The target is a DUF4926 domain-containing protein from Cyanophyceae, possibly just one domain of it, and the binder is a nanobody.

Target sequence: MNETIKLLDVVALTEDLPEVNLYRGQVGTIVEILAGGKAFEVEFCDPSGRTYESLGLQPEQFIVLYFAPVSRAYSSFQVNEPR

Starting nanobody: QVQLVETGGGLVQPGGSLRLSCTASGFTLGDYFNTWYRQAPGKQRELVAVIGALKGRTNYTDSVRGRFTISRDNTKNMVYLQMNSLKPEDTAVYYCNVGRSDSWGQGTQVTVSS

The predicted pose of the binder on its target:
């Protein structure tokens, strides 16, 4: 059940946060691990790479994105990004 | 035409210190999160440290936490990596990066040897 969320993981919001003008689907990068791994600082960047917002989020508020195919062995079908 | 330039590497004894510098033309480094990576021969490039753009918060991979410090001087448009208590396993070419850029400089060699 445990998902390993790491520095520089790319994430997308799974909910709207209109009070800070962020919406579901906006993409960011984890730059800091907070609260002993229970929260994460995410920097949201525009297409040129400039950071336009930085916010502490809980794991339930985002999903980790993967670019490369995930190698699945004989175990679980959970998506874990091996190195 | 953005170029990243790393400097400050060298040969140092175990337990020694070095300070690496990173500068970029064409970028304001403080608008981006900045990173240091390192790559030893035959190994994949690995993350060392991160400094955030807006809040300037820092984080480190476990193997360097407590020994290395990333910092940024926005006045000089420079990012630094202060490396203390150096170990032979820190031997690598060190690279800085800007945001999630795929542009890399030549890096700076750090060699820790007795």
């Amino acid at each position: 059940m445990n998902e390993t969320i790491k520095l520089l993981d790319v994430v997308a919001l799974t909910e709207d946060l209109p009070e800070v003008n962020l919406y579901r689907g906006q993409v960011g990068t984890i730059v800091e691990i907070l609260a002993g791994g229970k929260a994460f600082e995410v920097e949201f960047c525009d297409p040129s790479g400039r950071t336009y917002e930085s916010l502490g989020l809980q794991p339930e508020q985002f999903i980790v994105l993967y670019f490369a195919p995930v190698s699945r062995a004989y175990s679980s079908f959970q998506v874990n990004e091996p190195r | 035409q953005v170029q990243l330039v790393e400097t400050g590497g060298g040969l140092v004894q175990p337990g020694g210190s070095l300070r690496l510098s990173c500068t970029a033309s064409g970028f304001t480094l403080g608008d981006y999160f900045n990173t240091w990576y390192r790559q030893a021969p035959g190994k994949q490039r690995e993350l060392v440290a991160v400094i955030g753009a807006l809040k300037g918060r820092t984080n480190y991979t476990d193997s360097v936490r407590g020994r290395f410090t990333i910092s940024r001087d926005n006045t000089k448009n420079m990012v630094y990596l202060q490396m203390n208590s150096l170990k032979p396993e820190d031997t690598a070419v060190y690279y800085c990066n800007v945001g999630r850029s795929d542009s890399w400089g030549q890096g700076t060699q750090v060699t820790v040897s007795s």

The site lies mostly on strands. It combines a hydrophobic patch (Leu7, Leu8, Val10, Val31), a group of glutamates (Glu32, Glu41, Glu43) and a loop from Ser48 to Thr51 that carries Arg50. Both chains are numbered sequentially, so nanobody positions follow no antibody scheme. All structures here are computed, and effects on binding are estimated from those models, not measured. Each mutant is compared with the working design, the best one so far.

What happens with F33M, in CDR1? The substitution is expected to reduce affinity. Like the phenylalanine, methionine lies against the target's Leu8, Thr29 and Val31, so the contacts alone do not explain the loss. A flat, rigid ring may fill this surface better than a flexible chain.

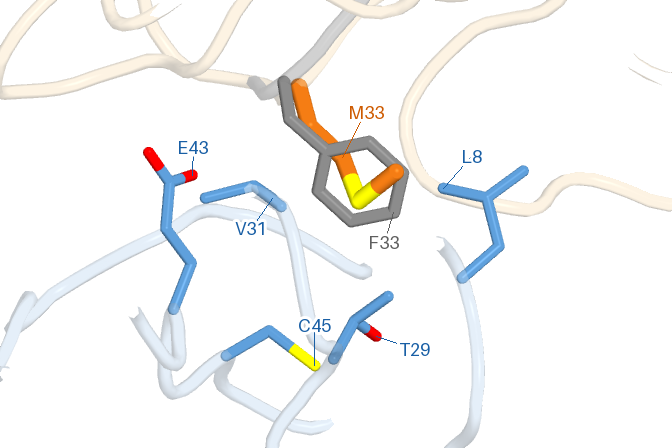
F33M beside the target's Leu8, Thr29 and Val31, with the old side chain gray, the new one orange and target residues blue. The close-ups each come from a single predicted structure, whose polar contacts are dashed; only those that persist from model to model count as bonds in the text.

How does G52P, in CDR2, fare? It is computed to be roughly neutral. Glycine only grazes the target's Glu43, whereas proline rests on Val31, and nearby binder residues gain hydrogen bonds involving backbone atoms. These additions bring no clear benefit, and the working design keeps glycine.

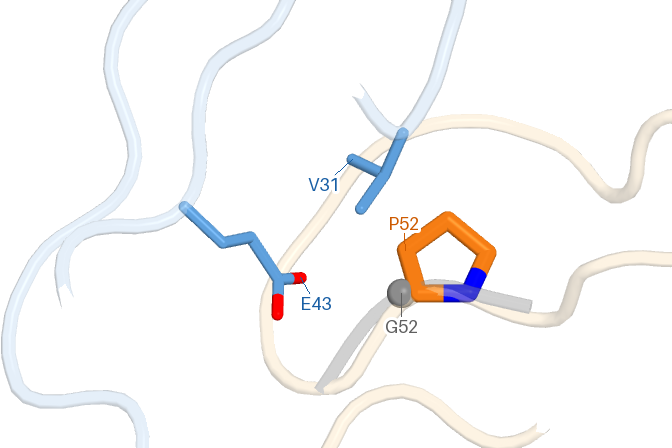
G52P with the target's Val31 and Glu43.

What does L54K/R100N do? The pair is computed to be unfavorable. In CDR2, leucine lies across the target's Thr51, Glu53 and Ser54, but lysine only brushes Thr51. In CDR3, arginine hydrogen-bonds to the backbone of the target's Leu8 and touches Val10, while the shorter asparagine bonds to Thr29 instead. Either change could be responsible.

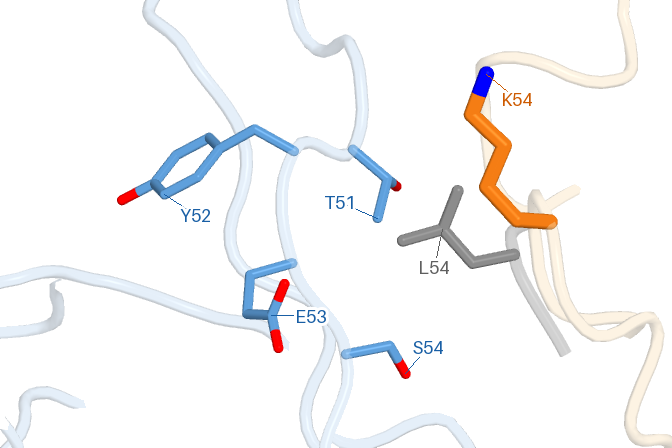
L54K with the target's Thr51, Tyr52, Glu53 and Ser54.

How does the interface respond to A53H, in CDR2? Affinity is expected to fall sharply, and the mutant cannot be docked reliably. The alanine sits against the target's Thr51 while making a backbone hydrogen bond with Glu43. Such a close approach probably leaves no room for an imidazole ring.

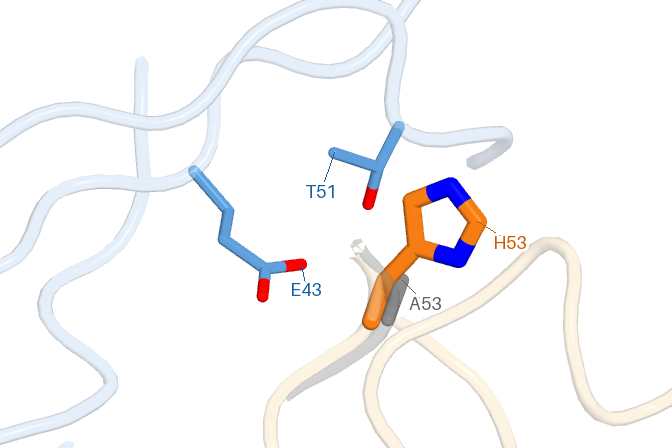
A53H with the target's Glu43 and Thr51.

What about F33R/K55G? This mutant is computed to be strongly unfavorable, with no dependable binding position. It puts a charge where the ring meets the target's Leu8 and Val31, and it removes the CDR2 lysine that forms a salt bridge with Glu41. Both are plausible costs, and they cannot be separated here.

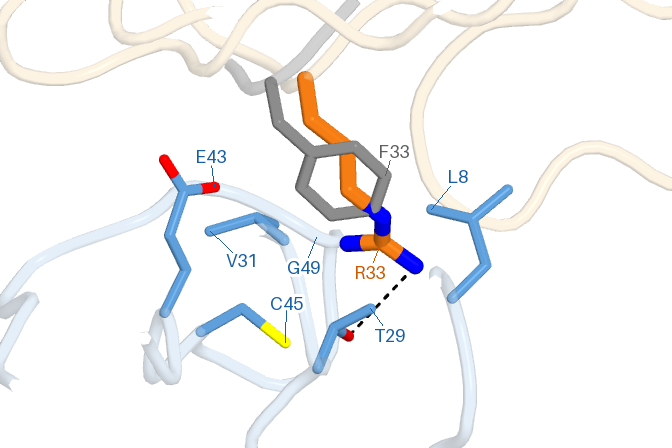
F33R with the target's Leu8, Thr29, Val31 and Glu43.

What follows from R100L alone? Predicted affinity is essentially unchanged. Leucine gives up the hydrogen bond to the target's Leu8 backbone and the contact with Val10, settling against Thr29, while the binder's Phe33 gains Glu43. The arginine stays, though its charge and hydrogen bond appear replaceable.

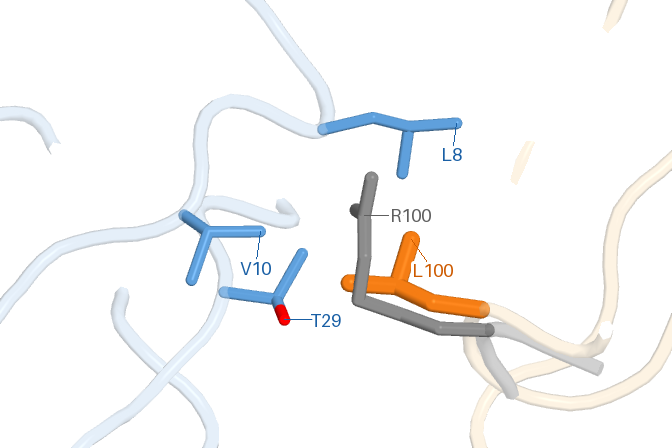
R100L with the target's Leu8, Val10 and Thr29.

What is the effect of T35S/K55L? It is expected to reduce affinity. In CDR1, serine lacks threonine's methyl group and hardly reaches the target's Leu8. Leucine cannot form lysine's salt bridge and only skims the target's Glu41 and Ser54. Both contacts thin out, so the loss may come from either.

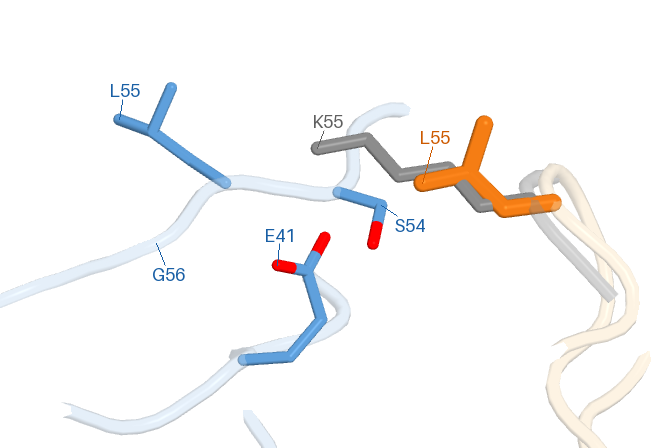
K55L with the target's Glu41, Ser54, Leu55 and Gly56.

Where does Y32F/L54M lead? The pair is expected to enhance affinity, and it becomes the working design. In CDR1, phenylalanine keeps tyrosine's contacts with the target's Gly49 and Arg50, and in CDR2 methionine keeps leucine's with Thr51, Glu53 and Ser54. The binder's Phe33 also reaches Glu43. With so little change in contacts, the cause is uncertain: dropping a hydroxyl or adding flexibility may refine the fit.

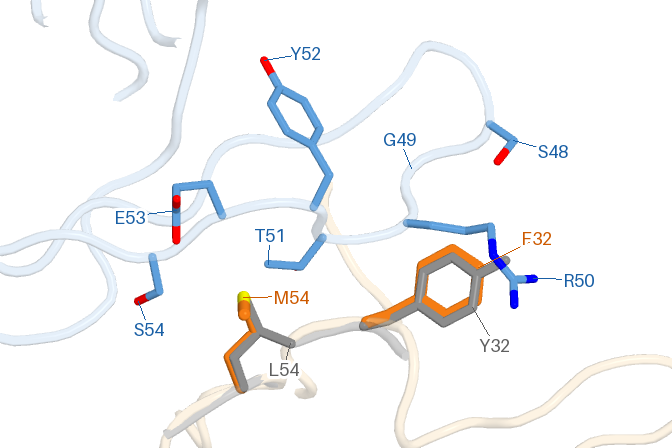
Y32F and L54M along the target's Gly49, Arg50, Thr51, Glu53 and Ser54.

How does D31W/A53N compare? It is computed to be highly unfavorable, and the model finds no trustworthy complex. The aspartate, in CDR1, forms a salt bridge with the target's Arg50 and a backbone-to-backbone hydrogen bond with Thr51. Tryptophan replaces its charge with bulk, while asparagine enlarges the closely held Ala53. Crowding at either position is a reasonable guess.

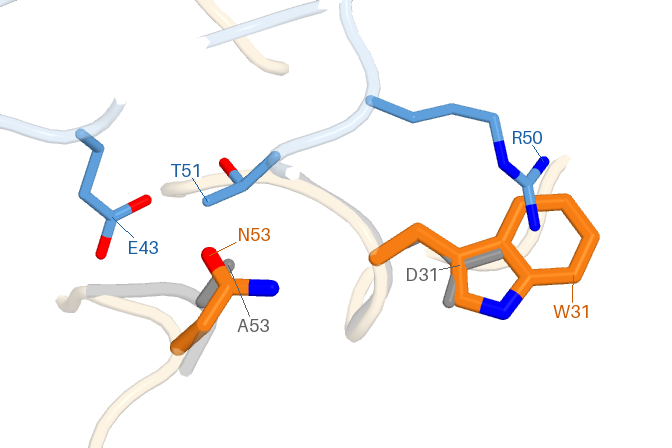
D31W and A53N, overlaid on the earlier design's pose, with the target's Glu43, Arg50 and Thr51.

What comes of V50Y/M54R? A large drop in affinity is expected, and the binding pose becomes uncertain. The binder's Val50, in CDR2, nestles against the target's Leu8 and Val31, where tyrosine may be too large. Arginine also brings a bulky charged group to methionine's place along the strand, so neither can be singled out.

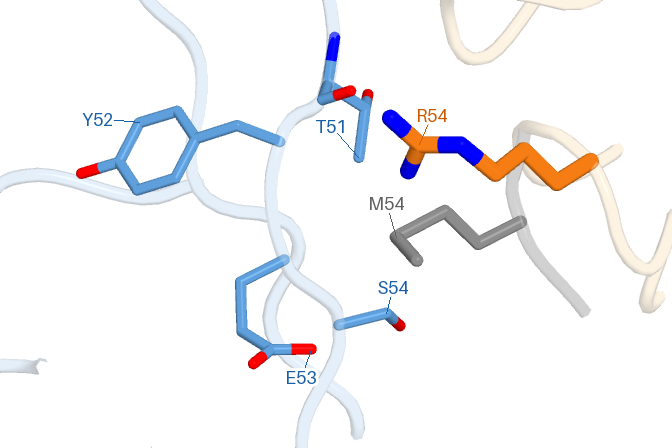
M54R, overlaid on the earlier design's pose, with the target's Thr51, Tyr52, Glu53 and Ser54.

And M54D by itself? This substitution is computed to be unfavorable. Aspartate holds none of methionine's contacts with the target's Thr51, Glu53 and Ser54, and the binder's Lys55 lies less closely against Glu41. It is probably too short, and its negative charge may be unwelcome among the glutamates.

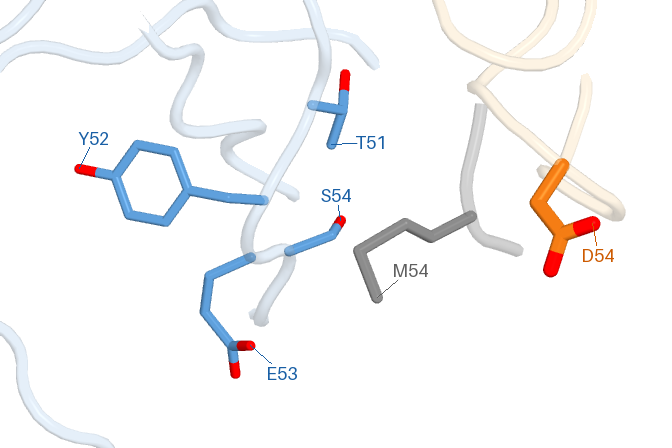
M54D with the target's Thr51, Tyr52, Glu53 and Ser54.

What does F33V/R100Y bring? It is expected to reduce affinity greatly. The ring of Phe33 spans the target's Leu8, Thr29, Val31, Glu43 and Cys45, whereas valine reaches only Val31 and Glu43. Tyrosine trades arginine's contacts with Leu8 and Val10 for a hydrogen bond to Thr29. Since position 100 accepts leucine, the lost ring is the likelier cause, though tyrosine may contribute.

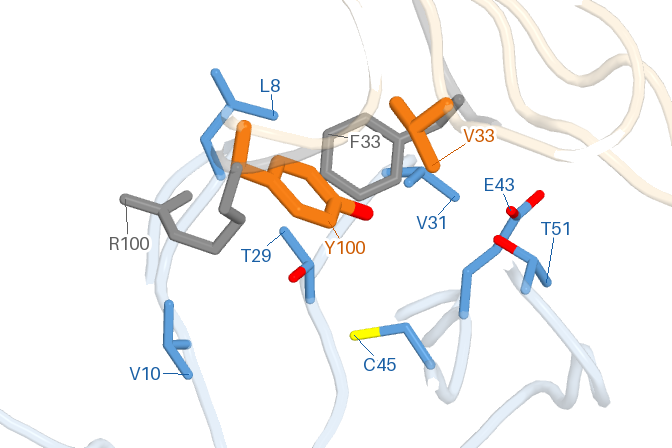
F33V and R100Y with the target's Leu8, Val10, Thr29, Val31, Glu43 and Cys45.

How does D31Y/F32W turn out? The computed effect is strongly unfavorable, with no reliable docking. Tyrosine cannot make aspartate's salt bridge to the target's Arg50, and tryptophan enlarges the ring resting on Gly49 and Arg50. Two bulkier neighbors may be more than this loop can accommodate.

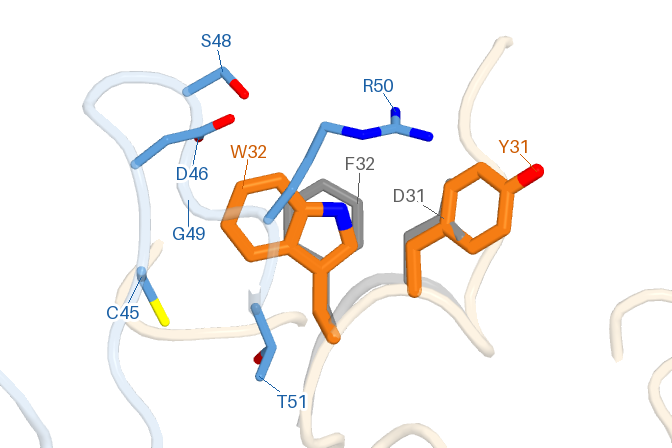
D31Y and F32W, overlaid on the earlier design's pose, with the target's Gly49, Arg50 and Thr51.

What happens under M54Y/R100M? Affinity is expected to drop steeply. Tyrosine hydrogen-bonds to the backbone of the target's Thr51 but leaves Glu53 and Ser54, and the binder's Lys55 loses its salt bridge to Glu41. Methionine at 100 drops the bond to the target's Leu8 and only grazes Val10 and Thr29. The ring may displace CDR2, although the pair does not isolate that effect.

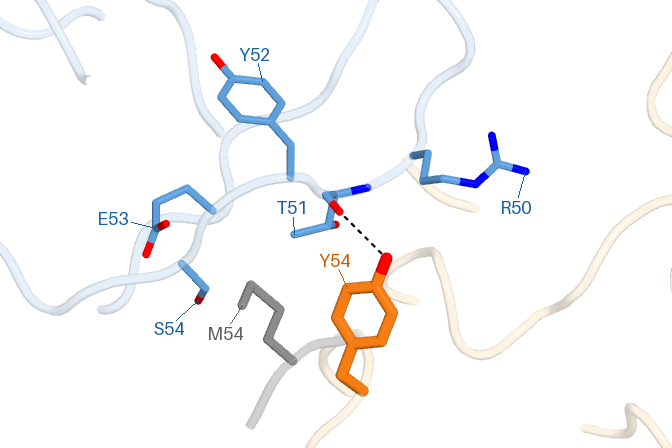
M54Y with the target's Arg50, Thr51, Glu53 and Ser54.

What is the result of F33N/V50I? The mutant is computed to be very unfavorable and cannot be placed with confidence. Both original side chains cover the target's Leu8 and Val31. Small, polar asparagine seems a poor substitute for the ring there, while isoleucine's extra carbon has an unknown share in the result.

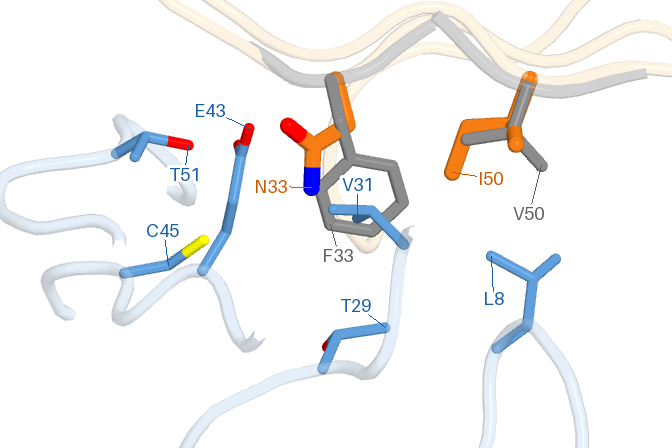
F33N and V50I, overlaid on the earlier design's pose, with the target's Leu8, Thr29 and Val31.

What does G52Q do? It is expected to enhance affinity and joins the working design. Where glycine offers almost nothing, glutamine lies against the target's Val31 and hydrogen-bonds to Glu32. The binder's Met54 gains a backbone hydrogen bond with Glu43, its Asn59 bonds to the Val31 backbone, and its Val50 shifts from Val31 to Leu7. Proline also reaches Val31 without benefit, which suggests that glutamine's polar tip matters.

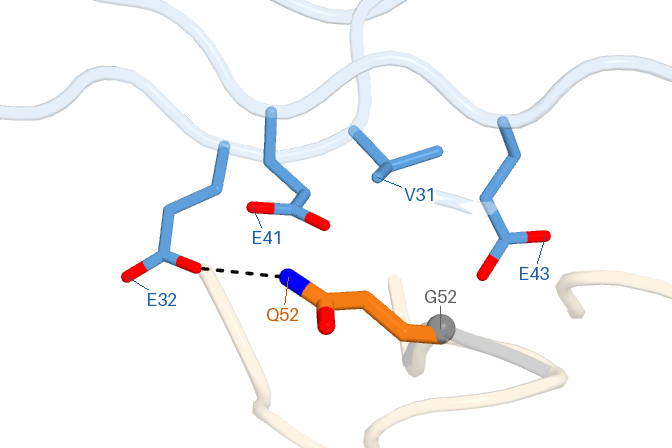
G52Q with the target's Val31, Glu32, Glu41 and Glu43.

How does T58S/N59S, in CDR2, perform? The pair is computed to be favorable and is carried forward. Neither residue at 58 touches the target consistently. Serine at 59 keeps asparagine's contact with the target's Leu7 and its hydrogen bond to the Val31 backbone, but lets go of Glu32. The binder's Val50 regains Val31, and its Met54 reaches the target's Tyr52. Smaller side chains may let the loop settle closer, though neither is tested alone.

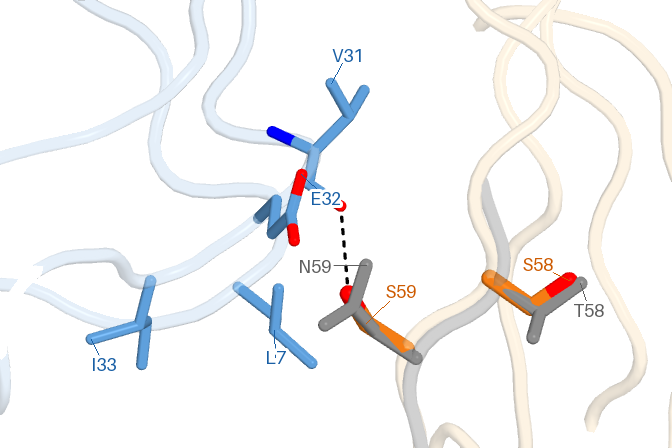
T58S and N59S with the target's Leu7, Val31, Glu32 and Ile33.

What about M54K in this setting? Little change in affinity is expected, so methionine stays. Lysine keeps the backbone hydrogen bond with the target's Glu43 and the contacts with Thr51, Tyr52 and Ser54, losing only Glu53. Its long, unbranched chain can apparently stand in for methionine. The earlier L54K/R100N loss may therefore reflect the asparagine or the different neighbors in CDR2.

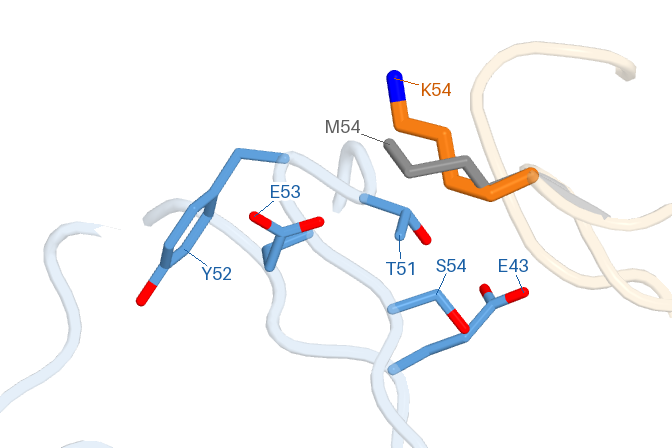
M54K with the target's Glu43, Thr51, Tyr52, Glu53 and Ser54.

What does D31N/R100H change? It is computed to be about neutral and is not adopted. Asparagine loses the salt bridge but rests against the target's Arg50 and keeps the backbone bond with Thr51. Histidine still touches Val10 and hydrogen-bonds to Thr29 in place of Leu8. Unless the two effects cancel, size seems to matter more than charge at position 31.

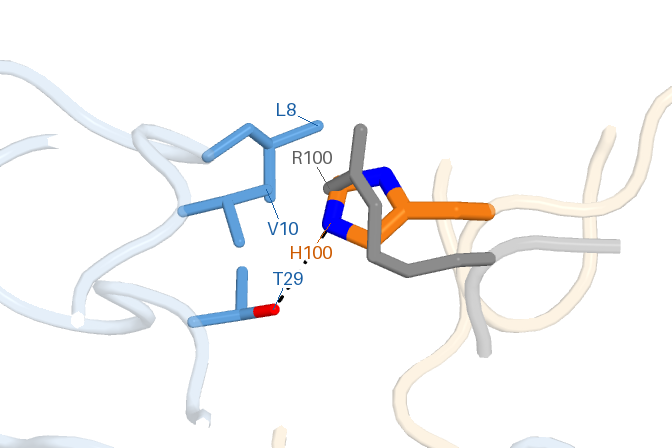
R100H with the target's Leu8, Val10 and Thr29.

The best design overall carries Y32F/G52Q/L54M/T58S/N59S. It has a confidently modelled interface and is predicted to bind much better than the starting nanobody.

Final sequence: QVQLVETGGGLVQPGGSLRLSCTASGFTLGDFFNTWYRQAPGKQRELVAVIQAMKGRSSYTDSVRGRFTISRDNTKNMVYLQMNSLKPEDTAVYYCNVGRSDSWGQGTQVTVSS

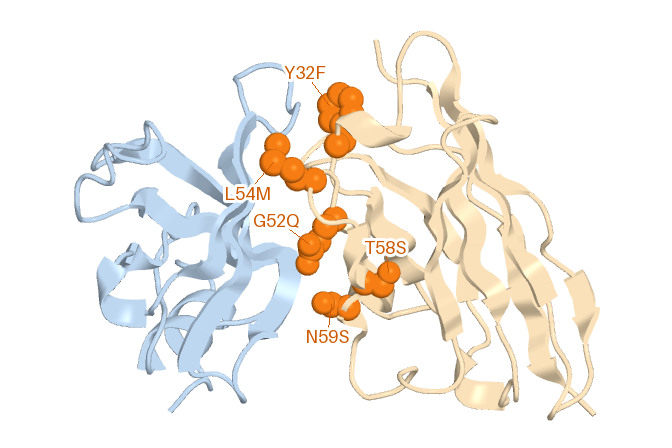
The whole final complex, with the target pale blue, the binder pale orange and side chains that differ from the start as orange spheres.

The predictions favor a binder that covers the target's hydrophobic patch with an aromatic ring at 33, supported by Thr35, Val50 and the framework's Tyr37 and Leu47. Against the target's Arg50 loop, they favor a compact aspartate or asparagine at 31 and phenylalanine at 32. In CDR2, they favor glutamine at 52 to reach the target's Glu32, a small alanine at 53, and a long, unbranched side chain such as methionine at 54. The binder's Lys55 and Arg57 pair with the glutamates, while serines suit 58 and 59. Position 100 appears more forgiving, accepting leucine or histidine.

The predictions argue against losing the ring at 33, enlarging 53 or putting aspartate at 54. Large rings at 31, 50 or 54, tryptophan at 32 and removal of the charge at 55 also look risky, although that evidence comes only from paired substitutions.